Designing a minibinder against a Myxococcus MPN family protein

The target was a Mov34/MPN/PAD-1 family protein from Myxococcus, possibly a single domain of it. The binder had 63 residues, arranged as an N-terminal loop and two helices.

Target sequence: MKVDTQPLVLMHEFRQVAAYQHEAGGIMMGRHLLACDDAVIDEVTCPLPGDQRGRLTFYRDAKRHQAVIDARWARSHGTCLYLGEWHTHPEPWPTPSRVDTHDWLRRLNEVSFDGESLFFLIVGTQGVKAWEGLRHSRRIVPLPRWQPPAHAYP

Starting binder: QRLTDDNSPEEQLKNMIELLADYKKFLKAVKSPDYKASPRFKKLLINNAESIIESLEEAIRRQ

Co-folded model of the target and the binder:
């Protein structure tokens, strides 16, 4: 899984570096690579009106984020795909909570998606961590060797 | 690709129209001098919102 510079820089701006900042998140969109089961995330949504946000909570509004997916899918003539979701944590090197992993498993069960996997990012204050949700096993596996593009992460 | 179980074409159009209106309000708010974000963050938010607005307008036109 690869993340383009622009969506990464945007997600990085939402880091919870101050106590007043609420958790942010959104969906990730992009395309599958032709030669393998890997994916490129080239676009994200940001928090939208109707999303529920707190210091430690983010619940994206499914209907509003779906409207973005539908518009992008139409504009791309069917090539723009939902690939997963991102959110922020206030700690430097994030780990998923039980709520996070439960929500990710719900995405694997409830979302109609293409391919074998969804991807999940947590943006901490000093690093970004990635997980893969597997369609067939319904398991969430860490991607411990995954790193964002070095030049995009200041 | 469905985050929810059910969206009729009529509901999809309604959701796009409502979101477009909210994005236009958001875009106006981000451009205001009172919006609390760095110039770099504002630029990223504006670019993202304008891109989504363009896609929503195009999709609504095709309905």

The site centred on the target helix running from A62 to R75. It extended to V9, L10, E13 and F14 on another helix, to L48 and P49, and to a patch around Y82, V111 and S112. Every structure and binding effect described here came from prediction, not laboratory measurement. Each trial made substitutions in the incumbent, the best binder up to that point.

1. With Y23->L and L56->K, predicted binding got much worse. The variant had no reliable pose. Binder Y23 in helix 1 had rested on target L48, and L56 in helix 2 on target A71. Shrinking the first and putting a charge at the second plausibly spoiled nonpolar packing on both helices.

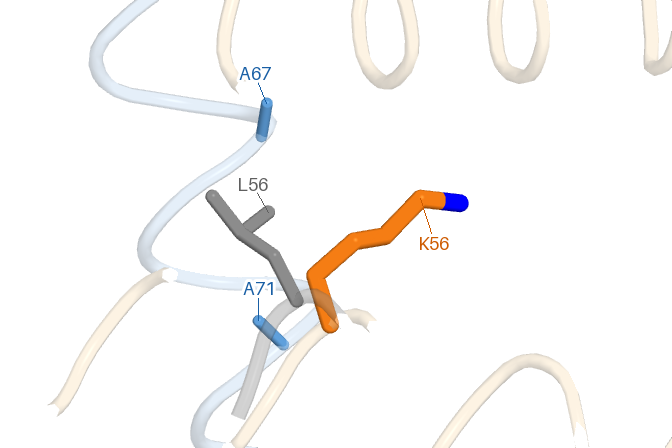
L56->K near target A67 and A71, with the old side chain gray, the new one orange and target residues blue. Each close-up shows one of several predicted models, with close polar atoms joined by dashes; only those that persist from model to model count as bonds in the text.

2. Applied to the incumbent, E18->D and L45->H disfavored binding in the model. Binder position 18, in helix 1, only grazed target R64 in either form. In helix 2, H45 kept leucine's contact with target F14 and also reached C46, but a polar ring may have suited that nonpolar surface less well.

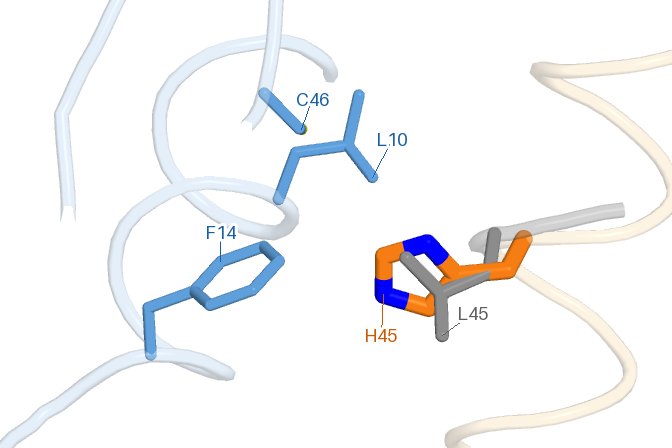
L45->H beside target L10, F14 and C46.

3. When Q12->M and F41->L were made, the binder was predicted to bind worse. In helix 1, M12 pressed against target D70, which glutamine had hardly reached, and in helix 2, L41 still lay on target E13 and F14. These contacts did not explain the decline, although binder N48 lost its hydrogen bond to the target V44 backbone.

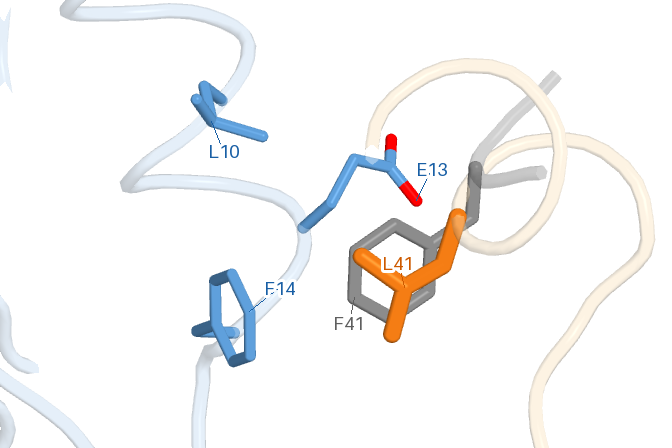
F41->L beside target L10, E13 and F14.

4. The E18->D, F41->Y and E58->I variant lost a great deal of predicted affinity. Binder D18 stayed marginal, and Y41 kept the contacts with target E13 and F14. The clearest change was in helix 2, where isoleucine could not replace the salt bridge from E58 to target R75, a possible cause of the drop.

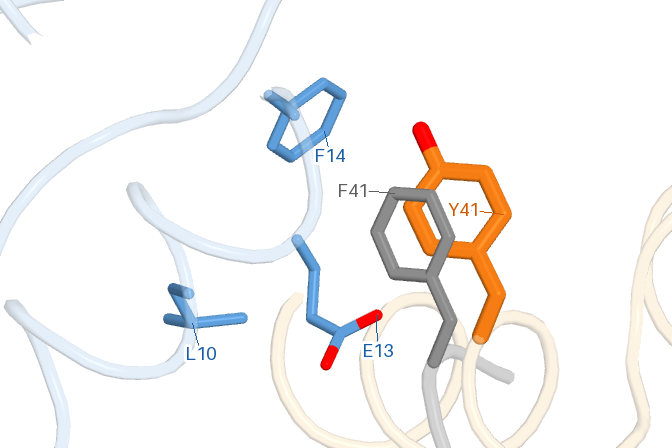
F41->Y beside target L10, E13 and F14.

5. Versus the incumbent, L3->A, F41->Y and L56->N gave far weaker computed binding. No dependable pose emerged. Binder L3, in the N-terminal loop, had nestled among target residues including H65, I69, Y82 and V111, a space alanine would leave largely empty. Asparagine also put a polar group where L56 had met target A71, so the damage could not be traced to one substitution.

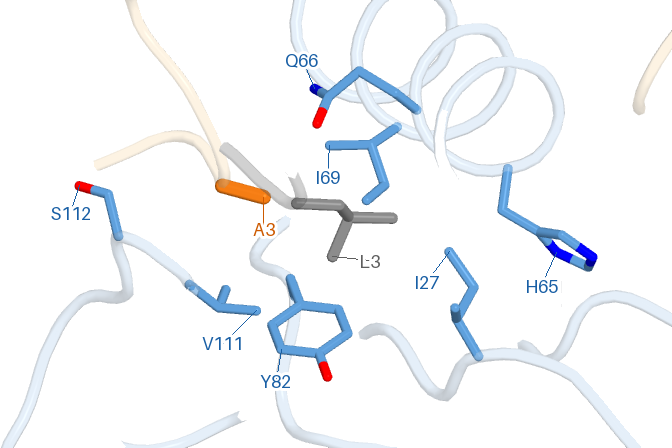
L3->A, laid onto the earlier design's pose, among target H65, I69, Y82 and V111.

6. Once L3->I, R40->D and I52->V were introduced, the modelled interaction persisted about unaltered. Binder I3 retained leucine's contacts, as might be expected of a similarly sized hydrocarbon. In helix 2, D40 gave up the salt bridge to target E13, and V52 only brushed target V68, where isoleucine had packed. Neither contact appeared essential.

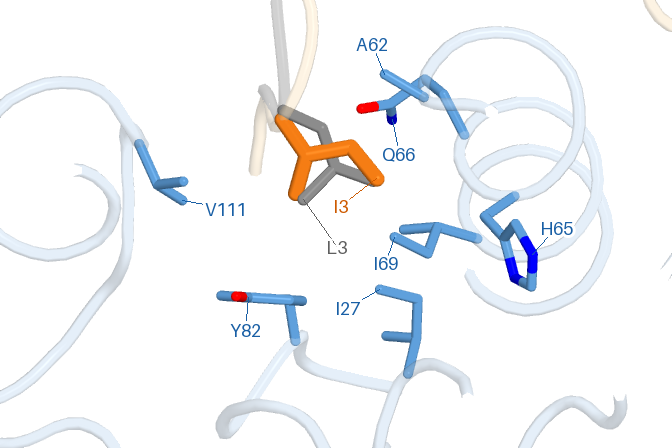
L3->I among target H65, Q66, I69, Y82 and V111.

7. As for L3->A, E18->Q and F41->L, predicted binding got worse. Binder A3 scarcely reached target I69, Y82 and V111, and nearby Q1 lost hydrogen bonds to target Q66 and C80. Binder Q18 made no lasting contact, and L41 kept only target F14. The pattern suggested that an underfilled pocket loosened the loop, though position 41 may have contributed.

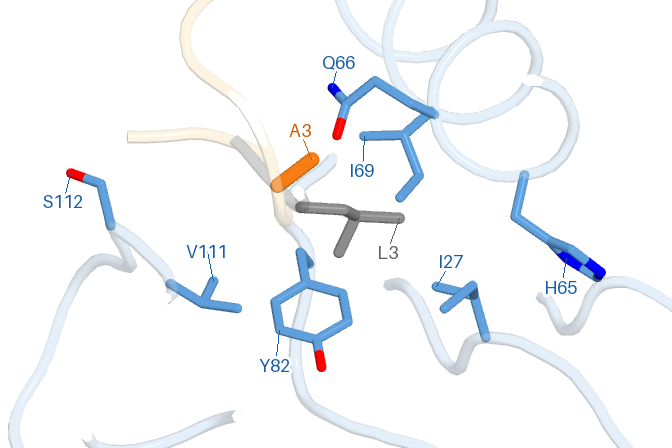
L3->A among target Q66, I69, Y82, V111 and S112.

8. Applied to the incumbent, L3->Q, L45->K and I52->M strongly disfavored binding in the prediction. The binder could not be placed with confidence. Polar groups replaced the leucines that had met the target's Y82 pocket and F14, and burying such groups without partners is costly. Any effect of the more flexible methionine near target V68 could not be separated out.

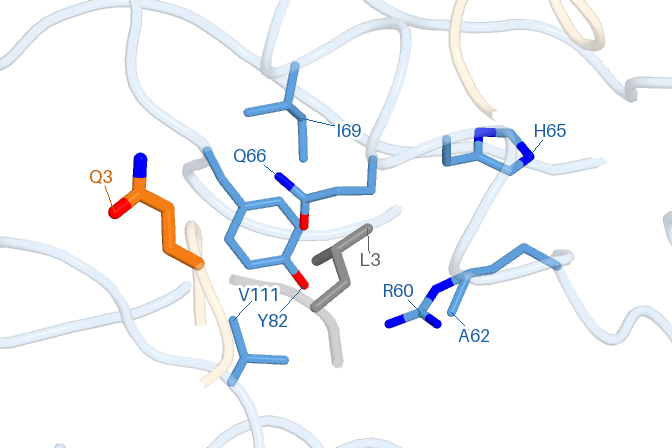
L3->Q, laid onto the earlier design's pose, among target H65, I69, Y82 and V111.

9. When L45->E, S55->Q and R62->Y were made in helix 2, the binder was expected to bind far worse. Its E45 no longer met target F14. Binder Q55 kept a hydrogen bond to target R72 but lost serine's snug fit against A71 and its bond to R75, while Y62 dropped arginine's bond to the target A74 backbone. Losses spread along the helix probably added up.

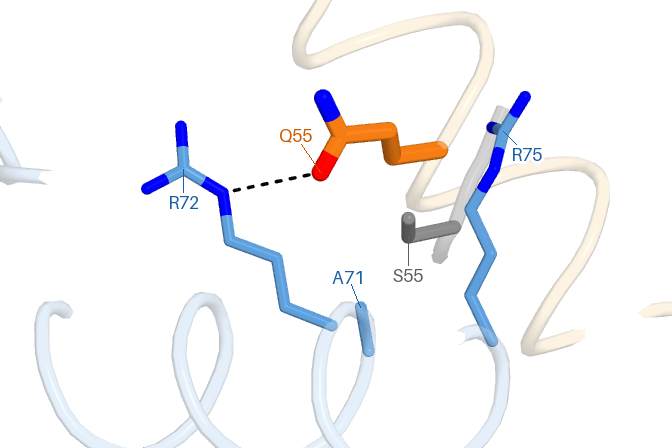
S55->Q beside target A71, R72 and R75.

10. The F41->M, S51->D and E54->R variant lost predicted affinity. Binder M41 still touched target E13 and F14. In helix 2, D51 formed salt bridges with target R72 and R75 but sat close to the like charge of target E43, and R54 turned an attraction to R75 into a likely repulsion. The new salt bridges did not add up to a net gain.

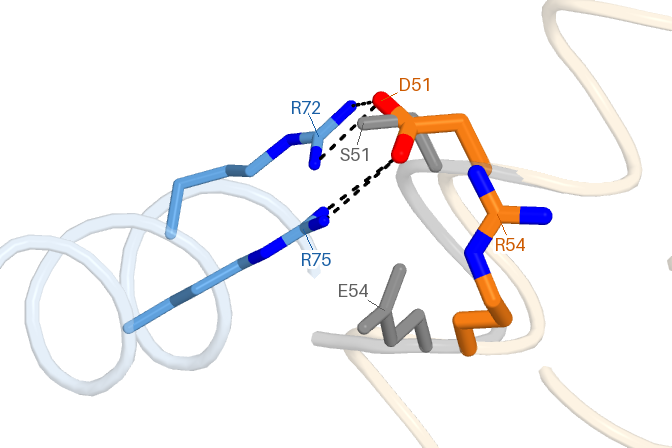
S51->D and E54->R beside target R72 and R75.

11. Versus the incumbent, Q1->F, L45->F and N48->T bound worse in the model. At the binder's N-terminus, F1 lay against target I69, Y82 and V111 but lacked glutamine's hydrogen bonds to Q66, C80 and Y82. Binder F45 shifted from target F14 to L48, and T48 lost asparagine's bond to the target V44 backbone. Aromatic bulk apparently could not repay these specific interactions.

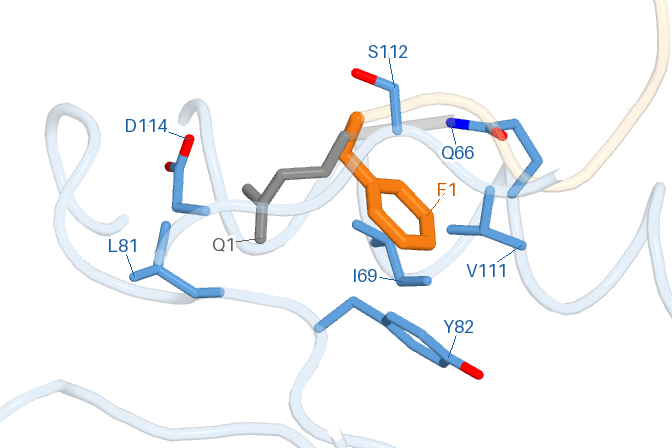
Q1->F near target Q66, I69, L81, Y82 and V111.

12. Once R2->G and T4->V were introduced in the N-terminal loop, the predicted interaction strengthened. Binder G2 gave up a salt bridge to target D70 but kept the backbone hydrogen bond with S112. Binder V4 extended threonine's contact with target A62 to K63 and Q66, and binder N7 and Q12 now engaged D70. A more flexible backbone and a nonpolar side chain may together have seated the loop better. This variant became the incumbent.

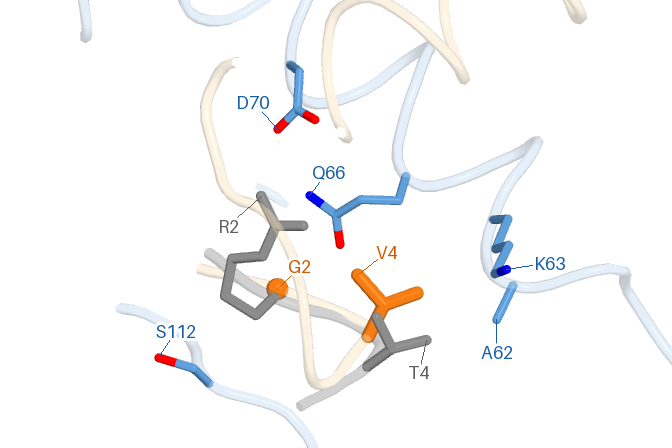
R2->G and T4->V near target A62, K63, Q66, D70 and S112.

13. With D22->K and I52->V, predicted binding stayed about where it was. In helix 1, K22 lost aspartate's salt bridge to target R64, and binder V52 again only skimmed target V68. Exposed salt bridges compete with water, which may explain why this one seemed dispensable.

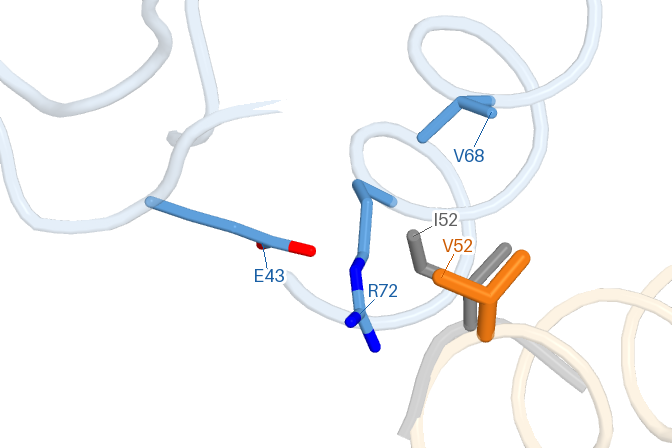
I52->V near target E43, V68 and R72.

14. Applied to the incumbent, Q12->N, S55->R and A59->I disfavored binding in the model. The shorter binder N12 no longer reached target D70, and N7 lost its bond there too. Binder R55 gained a salt bridge to target E43 but shed serine's hydrogen bonds to R72 and R75, while I59, late in helix 2, touched target A74 instead of A71. Larger side chains may have disturbed the close fit between the helices.

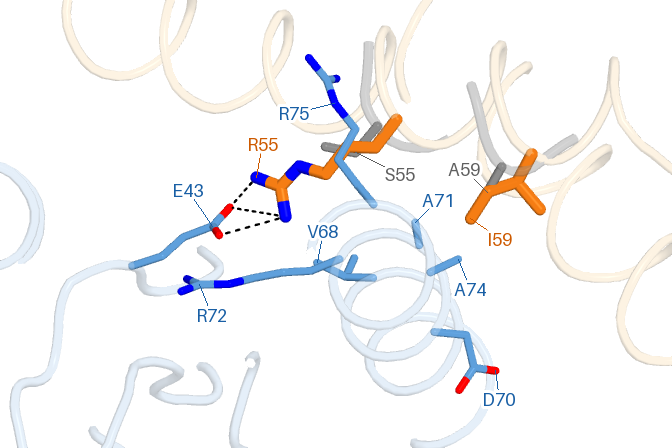
S55->R and A59->I near target E43, A71, R72, A74 and R75.

15. When L3->P, D22->G and E54->R were made, the binder was predicted to bind about equally well. Its P3 touched only target A62 and V111, but binder V4 took over the backbone bond to target Q66 and D5 bonded to S112, which perhaps compensated. Binder G22 lost the salt bridge to target R64, and R54 again faced the like charge of R75. That reversal was therefore tolerable in this setting.

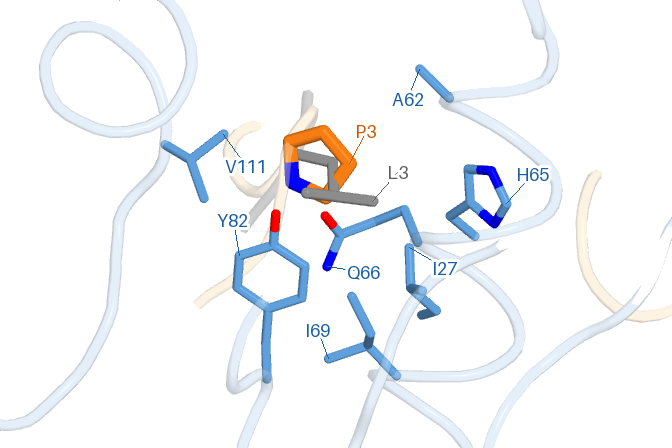
L3->P among target A62, Q66, I69, Y82 and V111.

16. The G2->K, L19->S and S51->E variant roughly kept its predicted affinity. Binder K2 preserved the bond to target S112, which needed only backbone atoms. In helix 1, S19 traded leucine's contact with target A67 for a hydrogen bond to the R64 backbone. Binder E51 lost serine's bond to target R72 and stayed at the fringe, so gains and losses may have balanced.

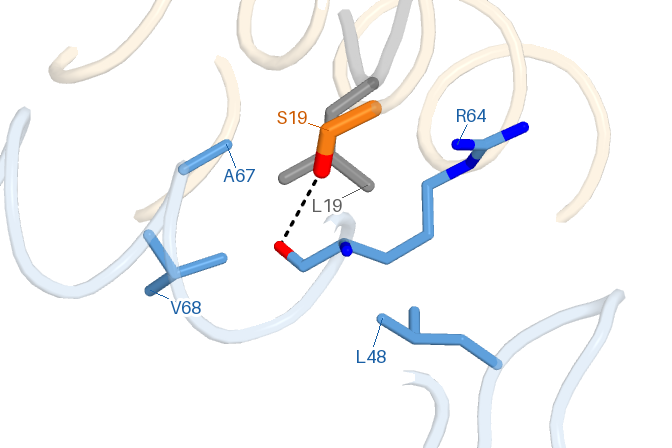
L19->S near target L48, R64, A67 and V68.

17. Versus the incumbent, L19->V, F41->K and N47->D bound better in the prediction. Binder V19 kept the contacts with target R64 and A67, and its smaller size may have let helix 1 settle, since binder N15 now bonded to the target K63 backbone. Binder K41 still lay along target E13 and F14 and added a hydrogen bond to the E13 backbone. Position 47, in helix 2, made no stable contact either way. Credit could not be divided, and all three were carried into the new incumbent.

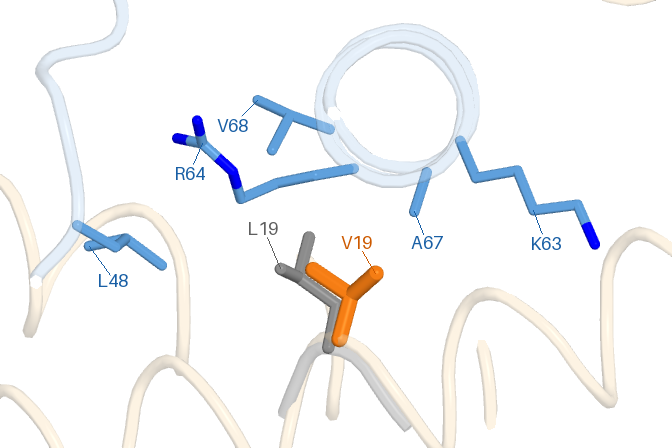
L19->V near target K63, R64, A67 and V68.

18. Once N7->L, K41->N and L56->T were introduced, the modelled interaction weakened sharply. In the binder's loop, L7 could not reproduce asparagine's hydrogen bond to target D70. Binder N41 bonded to target E13 but left F14, and T56 all but lost leucine's packing on target A67 and A71. Every replacement of L56 had accompanied a large predicted loss, though always alongside other substitutions.

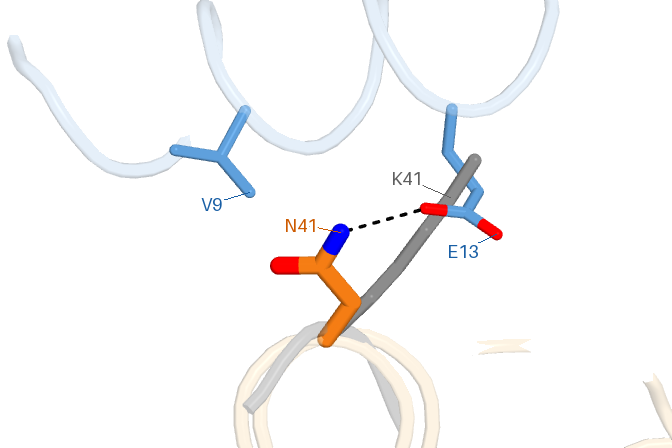
K41->N near target V9 and E13, with the old binder laid onto the new pose.

19. As for V4->T and E58->V, predicted binding got worse. Binder T4 made a backbone bond to target Q66 but lost valine's packing on A62, K63 and Q66, and G2 let go of target S112. Binder V58 forfeited the salt bridge to target R75. Both substitutions offered a plausible cause.

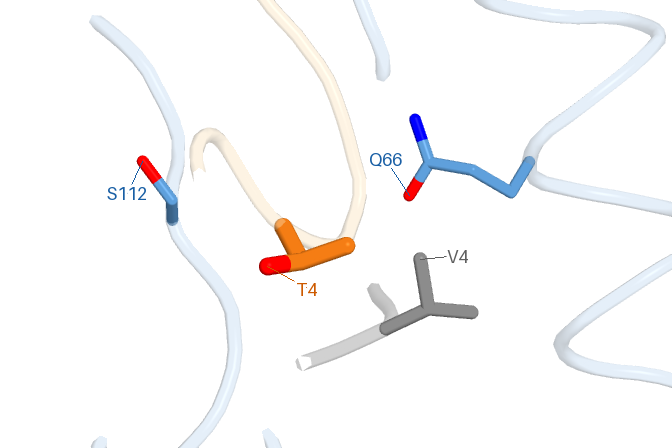
V4->T near target Q66 and S112, with the old binder laid onto the new pose.

The best design overall came from trial 17 and carried R2->G, T4->V, L19->V, F41->K and N47->D. It was predicted to bind far better than the starting binder, with a confidently modelled interface.

Final binder: QGLVDDNSPEEQLKNMIEVLADYKKFLKAVKSPDYKASPRKKKLLIDNAESIIESLEEAIRRQ

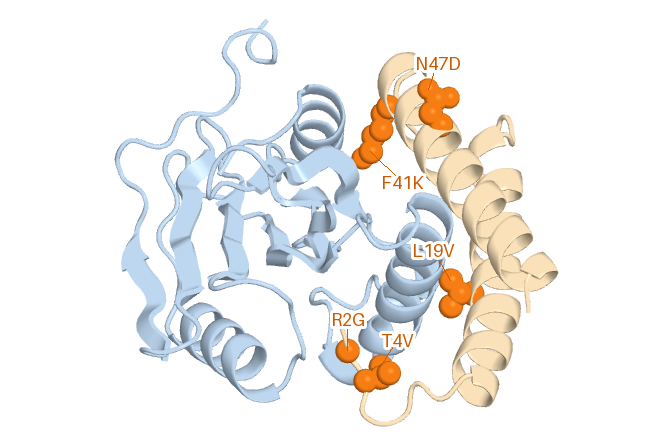
The whole final complex, with the target pale blue, the binder pale orange and the side chains that differ from the start as orange spheres.

The predictions favored a well-seated N-terminal loop, with binder Q1 hydrogen bonding to the target, position 2 pairing its backbone with target S112, and valine at 4. Position 3 suited leucine or isoleucine in the target's Y82 pocket, and proline passed when the loop found other bonds. Binder N7 and Q12 supplied polar partners for target D70.

Along the helices, the predictions favored valine at binder position 19 against target R64 and A67, and leucines at 45 and 56 against target F14 and A71. Small residues at binder 55 and 59 fitted close to target A71, N48 bonded to the target V44 backbone, and E58 paired with target R75. At binder 41, lysine offered both a long hydrocarbon stem for target F14 and a polar tip near E13.

The changes to avoid, by these predictions, were alanine or glutamine at binder position 3, polar residues at 45 or 56, bulk at 55, and loss of the acid at 58. The salt bridges from binder positions 22, 40 and 54 appeared negotiable. Because substitutions always came in groups, each of these preferences remained an inference.